Scientist: The target is a GntR family transcriptional regulator from Micromonospora: MPTPHYGQPRYRFIASDLRERIESGAIPPGSLLPTESALTAEYRTSRGTVRQAIAALRDDGLVATEHGRGTVAQMRSIDNPLPEGLEIETRQRTVAASTELARLFGVDVDTPLLERETIARRHEAVESVTRIYHLPTQVV

The starting nanobody, numbered sequentially along its chain: QVQLVESGGGLVQAGGSLRLSCAASGFTVSSNSMYWYRQAPGKEREWVAAIGAIGGITEYADSVKGRFTISRDNAKNTVYLQMNSLKPEDTAVYYCYVFAGTQYWGQGTQVTVSA

Predicted complex (target, then binder):
Amino acid sequence: MPTPHYGQPRYRFIASDLRERIESGAIPPGSLLPTESALTAEYRTSRGTVRQAIAALRDDGLVATEHGRGTVAQMRSIDNPLPEGLEIETRQRTVAASTELARLFGVDVDTPLLERETIARRHEAVESVTRIYHLPTQVV
Amino acid sequence: QVQLVESGGGLVQAGGSLRLSCAASGFTVSSNSMYWYRQAPGKEREWVAAIGAIGGITEYADSVKGRFTISRDNAKNTVYLQMNSLKPEDTAVYYCYVFAGTQYWGQGTQVTVSA
Repeated sequence: MPTPHYGQPRYRFIASDLRERIESGAIPPGSLLPTESALTAEYRTSRGTVRQAIAALRDDGLVATEHGRGTVAQMRSIDNPLPEGLEIETRQRTVAASTELARLFGVDVDTPLLERETIARRHEAVESVTRIYHLPTQVV
Repeated sequence: QVQLVESGGGLVQAGGSLRLSCAASGFTVSSNSMYWYRQAPGKEREWVAAIGAIGGITEYADSVKGRFTISRDNAKNTVYLQMNSLKPEDTAVYYCYVFAGTQYWGQGTQVTVSA
């Protein structure tokens, strides 16, 4: 191994930062991560350090290498099983925009919105509810 | 256009404190990893601290860990570096850095720590 480079972020920071970008959806599941070359420029580090960070993400099931395409962010449930006793339910439906959502989206109250709801339960007890709202996709 | 403007540098006695600010425009600090670097005379620019994008995880160079704290104010689109227990070897020009399609640097702010 070459001597460590002083004055640059460690691979653990880079792995953690990429993990947060993947888990938040800033890098959506199924999309490509930036290339190794782009990541070395972004984090001002060596290609070896970037590879260590990507390897850590791969070991955790958050990314996969797709030959000829690059490194792809993964769906959490496929490559990283949920903790024992935790169940996830996801549904999508059309809901009428509430006053608050209408204001935030800049639309009329009762405008149809797509709602994706994810409920996490442990032993039948709800631990979390996540709701994501989108304007319906229009054909253009 | 991405712009970074550092402020808050100055002259301080050893053991003292300073808080540096990096005001950002042209991008959102909450959506980007933000970094502080420093460059002492005759030396290469070195990384000091980082704050991650969305979750805000932090990391520090060993030489400043426990003395410096990086933080972010999303409402003001500003990143801070709180520097405590300053030492003469902390004397440098401090730069804010972001990668937003390419590398962007602020103009730097001088920190001088006297014995």

Colleague: All structures and binding effects here are computed estimates, still to be confirmed by experiment.

Scientist: Take Glu59Asp/Tyr97Phe/Gln103Glu. In CDR2, Glu59 pairs with target Arg10. In CDR3, Tyr97 and Gln103 hydrogen-bond to the target's backbone around Ala41 and touch its Arg44. Is this mutant worth keeping?

Colleague: Yes, predicted binding improves, so it becomes the reference. Asp59 keeps the salt bridge and adds a bond to Arg10's backbone. Phe97 loses its hydrogen bonds but still leans on Arg44, while Glu103 pairs with that arginine and bonds to target Thr3. Matching charges plausibly help, though no swap can be credited alone.

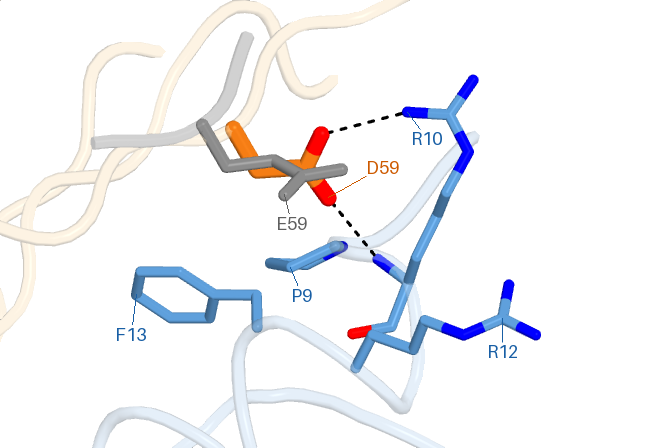
Glu59Asp near target Arg10 and Phe13, with the old side chain gray, the new one orange and target residues blue. Only one of the repeated predictions is pictured each time, with dashes for its possible hydrogen bonds; only those that persist from model to model count as bonds in the text.

Scientist: Would Ile51Phe/Ala53Val/Asp59Ser hurt? Ile51 grazes target Phe13, Ala53's backbone bonds to target Asp17, and Asp59 holds Arg10.

Colleague: Yes, it's predicted to hurt badly. No reliable bound arrangement emerges. Lost charge or added bulk in CDR2 could be responsible.

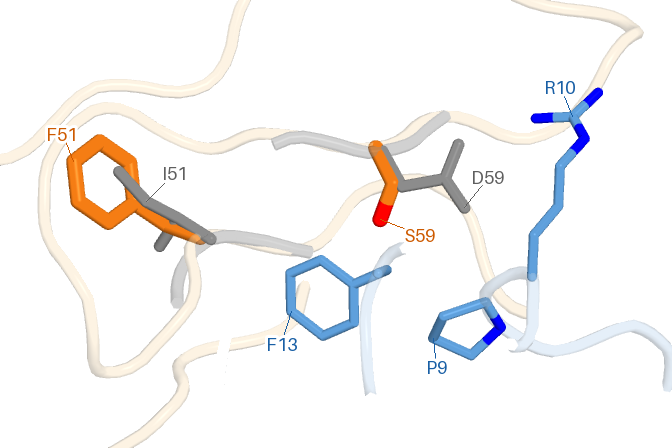
Asp59Ser and Ile51Phe laid onto the reference pose, near target Arg10 and Phe13.

Scientist: What happens with Ser33Phe/Ala50Gln/Asp59Met? Ser33, in CDR1, bonds to target Asp17, while Ala50 and Asp59 both touch target Phe13.

Colleague: Binding probably deteriorates sharply. The model can't place the binder convincingly. Larger side chains may crowd Phe13, and methionine offers Arg10 no charge.

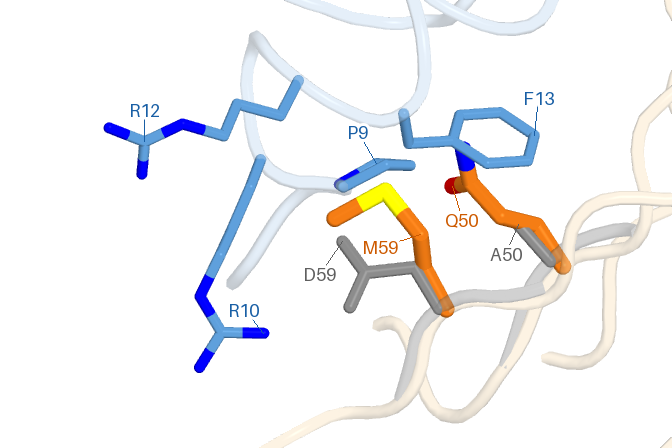
Asp59Met and Ala50Gln laid onto the reference pose, near target Arg10 and Phe13.

Scientist: Is Ser33Val alone worth adopting, given serine's bond to target Asp17?

Colleague: Yes, modelled binding improves, making this the reference. Val33 nestles against target Phe13 and Tyr43, and binder Tyr35 gains a bond to Tyr43's backbone. Covering those aromatic rings seems worth more than the lost hydrogen bond.

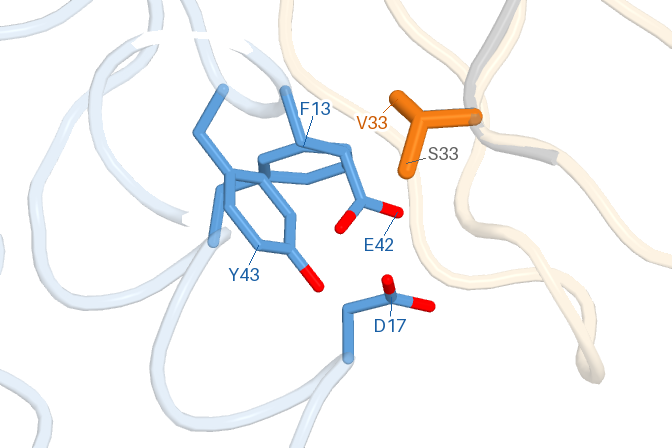
Ser33Val near target Phe13, Asp17 and Tyr43, with the old binder laid onto the new pose.

Scientist: Would Ile54His/Phe99Val hurt? Ile54 rests on target Arg21, and Phe99, in CDR3, covers target Ala41 and Glu42.

Colleague: Yes, severely, by prediction. His54 only skims the target, Val99 shifts to Glu42 and Arg44, and framework contacts with target His5 and Tyr6 disappear. Looser packing in both loops may unsettle the fit.

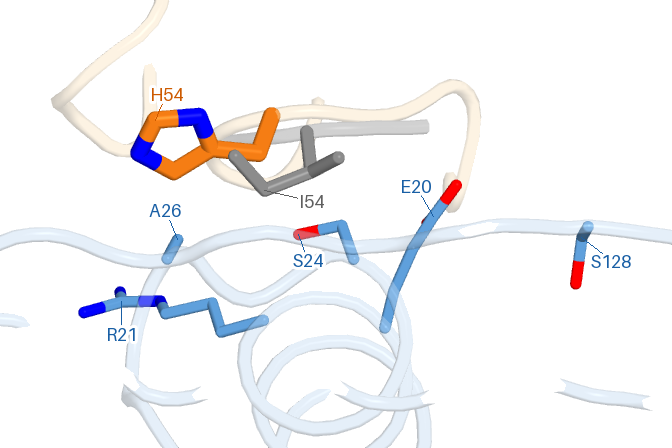
Ile54His near target Glu20, Arg21, Ser24 and Ala26.

Scientist: What happens with just Asp59Val? The aspartate grips both the side chain and backbone of target Arg10.

Colleague: Binding probably weakens. Val59 touches target Pro9 and Phe13, but both links to Arg10 go, along with framework contacts to target His5 and Tyr6. Nonpolar contact apparently can't replace the charge pair.

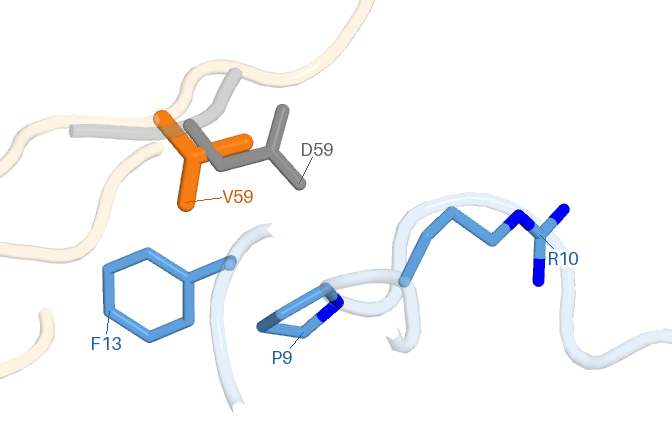
Asp59Val near target Pro9, Arg10 and Phe13.

Scientist: Would Ile54Tyr/Phe99Arg be worth keeping? Again, the old residues lie against target Arg21 and against Ala41 and Glu42.

Colleague: No, computed binding declines steeply. Tyr54 reaches Arg21 and target Ala26, and Arg99 bonds to Ala41's backbone but leaves Glu42. The framework again loses target His5 and Tyr6, so the new contacts may come at the expense of overall seating.

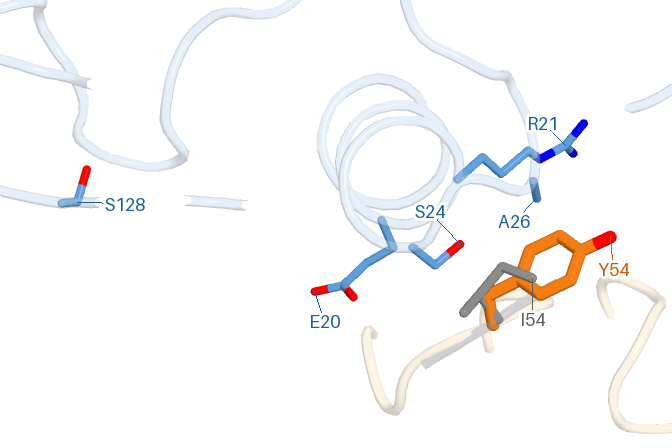
Ile54Tyr near target Glu20, Arg21, Ser24 and Ala26.

Scientist: Would Gly55Asn/Ile57Val hurt? In CDR2, Gly55 hardly reaches target Glu20, and Ile57 lies across target Phe13, Ser16 and Glu20.

Colleague: No, it should help, actually, and it becomes the reference. Asn55 hydrogen-bonds to Glu20, while Val57 sits against Phe13, Ser16 and Asp17. Binder Glu103 and Trp105 also pick up bonds to target Thr3. The smaller valine may leave room for asparagine, but their contributions aren't separated.

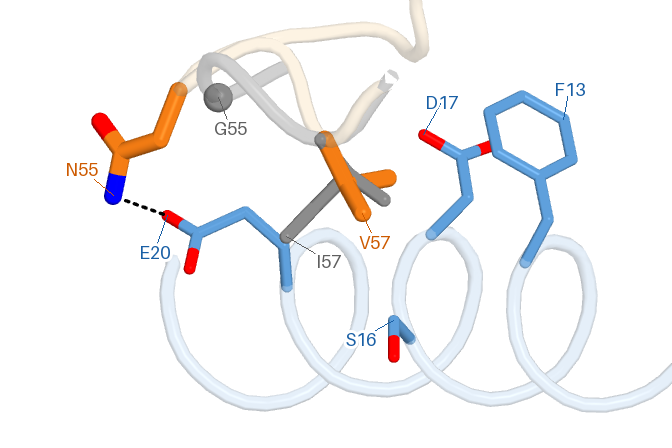
Gly55Asn and Ile57Val near target Phe13, Ser16, Asp17 and Glu20.

Scientist: What happens with Val33Thr? The valine touches target Phe13 and Tyr43.

Colleague: Binding probably falls a long way. Thr33 keeps Phe13 and bonds to target Asp17, as serine did, but loses Tyr43, and binder Tyr35 loses its bond there too. Threonine is about valine's size, so polarity is the likely problem.

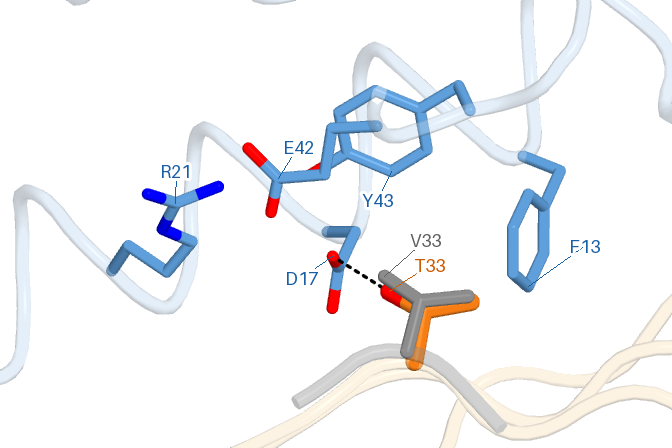
Val33Thr near target Phe13, Asp17 and Tyr43.

Scientist: Would Val33Pro be worth adopting at that same spot against the two rings?

Colleague: No, predicted binding declines. Pro33 touches target Glu42 and Tyr43 but leaves Phe13, and binder Tyr35's bond to Tyr43 goes. Being nonpolar seems insufficient without a shape that reaches both rings.

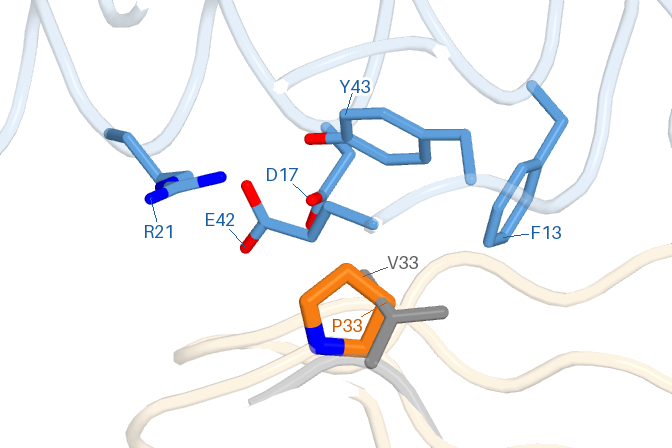
Val33Pro near target Phe13, Glu42 and Tyr43.

Scientist: Would Ala53Pro/Asp59Glu hurt? Ala53's backbone bonds to target Asp17, and Asp59 holds target Arg10 by side chain and backbone.

Colleague: Yes, a large loss is predicted. Pro53 lacks a backbone NH to donate, which probably explains the missing Asp17 bond. Glu59 keeps the salt bridge but not the backbone bond. Either swap could contribute.

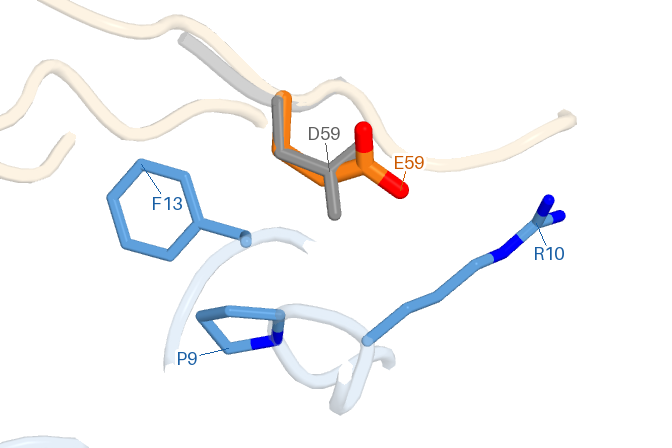
Asp59Glu near target Pro9, Arg10 and Phe13.

Scientist: What happens with Ala50Glu/Ile54Val? Ala50 sits against target Phe13, and Ile54 now spans target Glu20, Arg21 and Ser24.

Colleague: Binding probably drops drastically, and no trustworthy complex is found. I suspect the bulky, charged glutamate beside Phe13, though this mutant alone can't settle that.

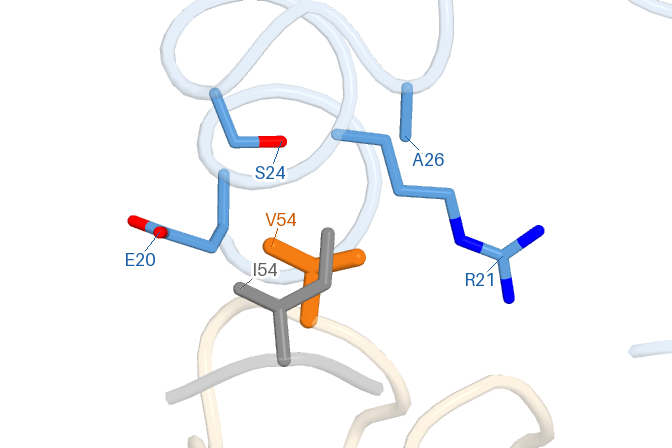
Ile54Val laid onto the reference pose, near target Glu20, Arg21 and Ser24.

Scientist: Is Asp59Glu/Phe99Tyr/Glu103Gln worth keeping? On the target, Asp59 holds Arg10, Phe99 covers Ala41 and Glu42, and Glu103 links Pro2, Thr3 and Arg44.

Colleague: No, modelled binding is far weaker. Glu59 and Tyr99 retain the old contacts, but Gln103 merely brushes Arg44, and both it and binder Trp105 lose Thr3. That points to the missing charge at 103, without isolating it.

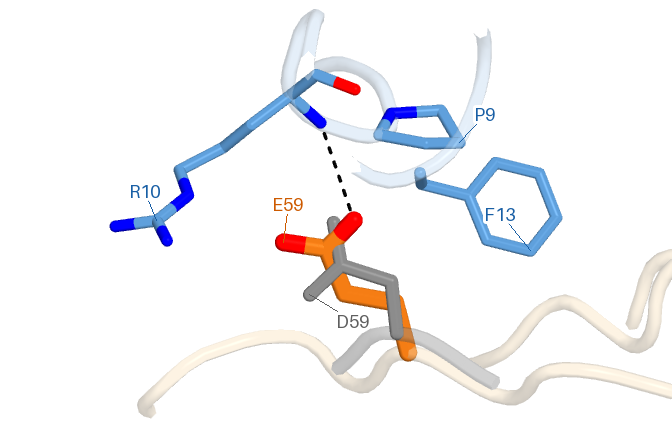
Asp59Glu near target Pro9, Arg10 and Phe13.

Scientist: Would Ile54Val by itself hurt, where isoleucine spans target Glu20, Arg21 and Ser24?

Colleague: No, likely no real effect, and the reference stays. Val54 keeps only Arg21, so the other contacts seem dispensable. This also strengthens the case against Ala50Glu in the earlier pair.

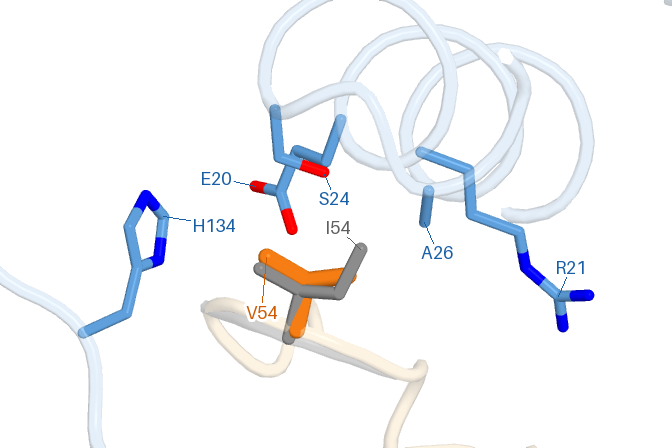
Ile54Val near target Glu20, Arg21 and Ser24, with the old binder laid onto the new pose.

Scientist: What happens when Val33Arg replaces the valine next to target Phe13 and Tyr43?

Colleague: Binding probably deteriorates greatly. No credible placement is found. Although target Asp17 and Glu42 are nearby, arginine is presumably too long and polar for this niche.

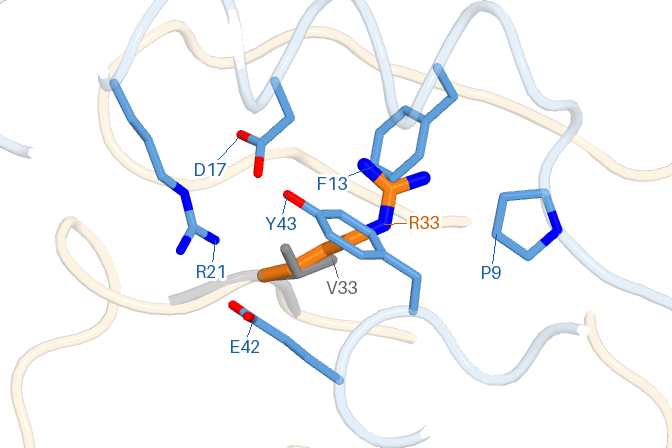
Val33Arg laid onto the reference pose, near target Phe13, Asp17, Glu42 and Tyr43.

Scientist: Would Gly52Tyr be worth adopting? This CDR2 glycine only grazes target Phe13 and Asp17.

Colleague: No, predicted binding declines sharply. The complex can't be modelled with confidence. The loop probably lies too close to the target's helix to admit a ring, so sparse contact needn't mean spare room.

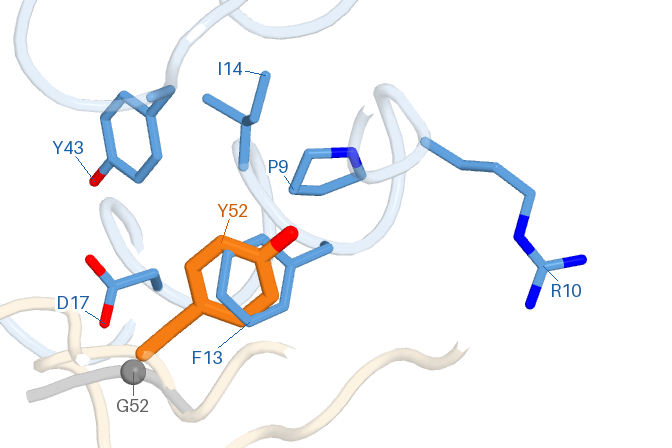
Gly52Tyr laid onto the reference pose, near target Phe13, Ile14 and Asp17.

Scientist: Would Ile51Thr/Glu103Asp hurt? Ile51 skims target Phe13, and Glu103 connects target Pro2, Thr3 and Arg44.

Colleague: Yes, it's predicted to hurt. Thr51 still skims Phe13, while Asp103 keeps the Arg44 salt bridge but loses Pro2 and Thr3. Glutamate's extra reach likely matters, though Ile51Thr may contribute.

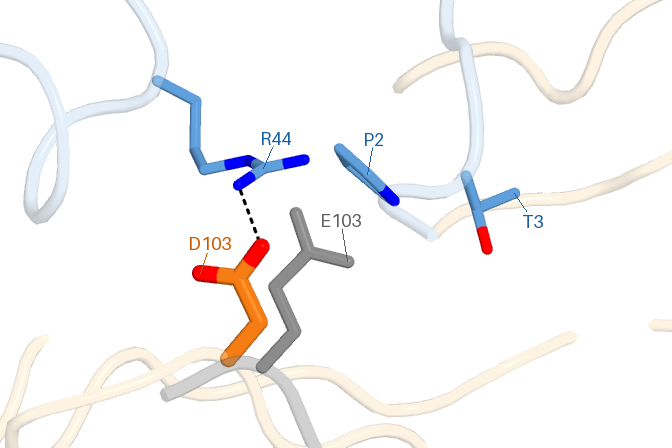
Glu103Asp near target Pro2, Thr3 and Arg44.

Scientist: Which design comes out best overall?

Colleague: The one carrying Ser33Val/Gly55Asn/Ile57Val/Glu59Asp/Tyr97Phe/Gln103Glu, with a confidently modelled interface and far better predicted binding than the start: QVQLVESGGGLVQAGGSLRLSCAASGFTVSSNVMYWYRQAPGKEREWVAAIGAINGVTDYADSVKGRFTISRDNAKNTVYLQMNSLKPEDTAVYYCFVFAGTEYWGQGTQVTVSA

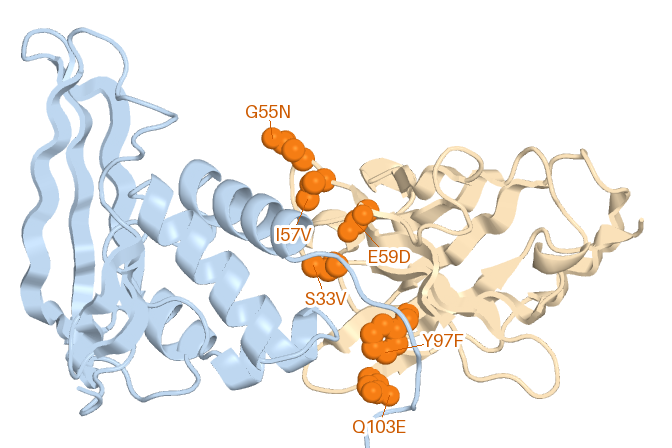
The whole final complex, with the target pale blue, the binder pale orange and side chains that differ from the start as orange spheres.

Scientist: So what does this target want from a binder?

Colleague: The predictions favor acidic partners for its arginines: Asp59 for target Arg10, and Glu103, long enough to join target Arg44 and Thr3. They favor compact, nonpolar residues around target Phe13, especially Val33, which also reaches target Tyr43, with Ala50 and Gly52 kept small.

Along that helix, Ala53's backbone bonds to target Asp17, Asn55 with Val57 suits the stretch up to target Glu20, and position 54 takes isoleucine or valine. Phe97 and Phe99 cover target Arg44, Ala41 and Glu42, though neither is tested alone. Binder Tyr35 bonds to the backbone of target Glu42 and Tyr43, while framework Tyr37, Arg45, Trp47 and Trp105 hold the target's N-terminal stretch.

The predictions argue against polar, long or proline residues at 33, bulk at 50 or 52, and removing the charge at 59. Less certainly, they disfavor proline at 53 and a shorter or neutral residue at 103.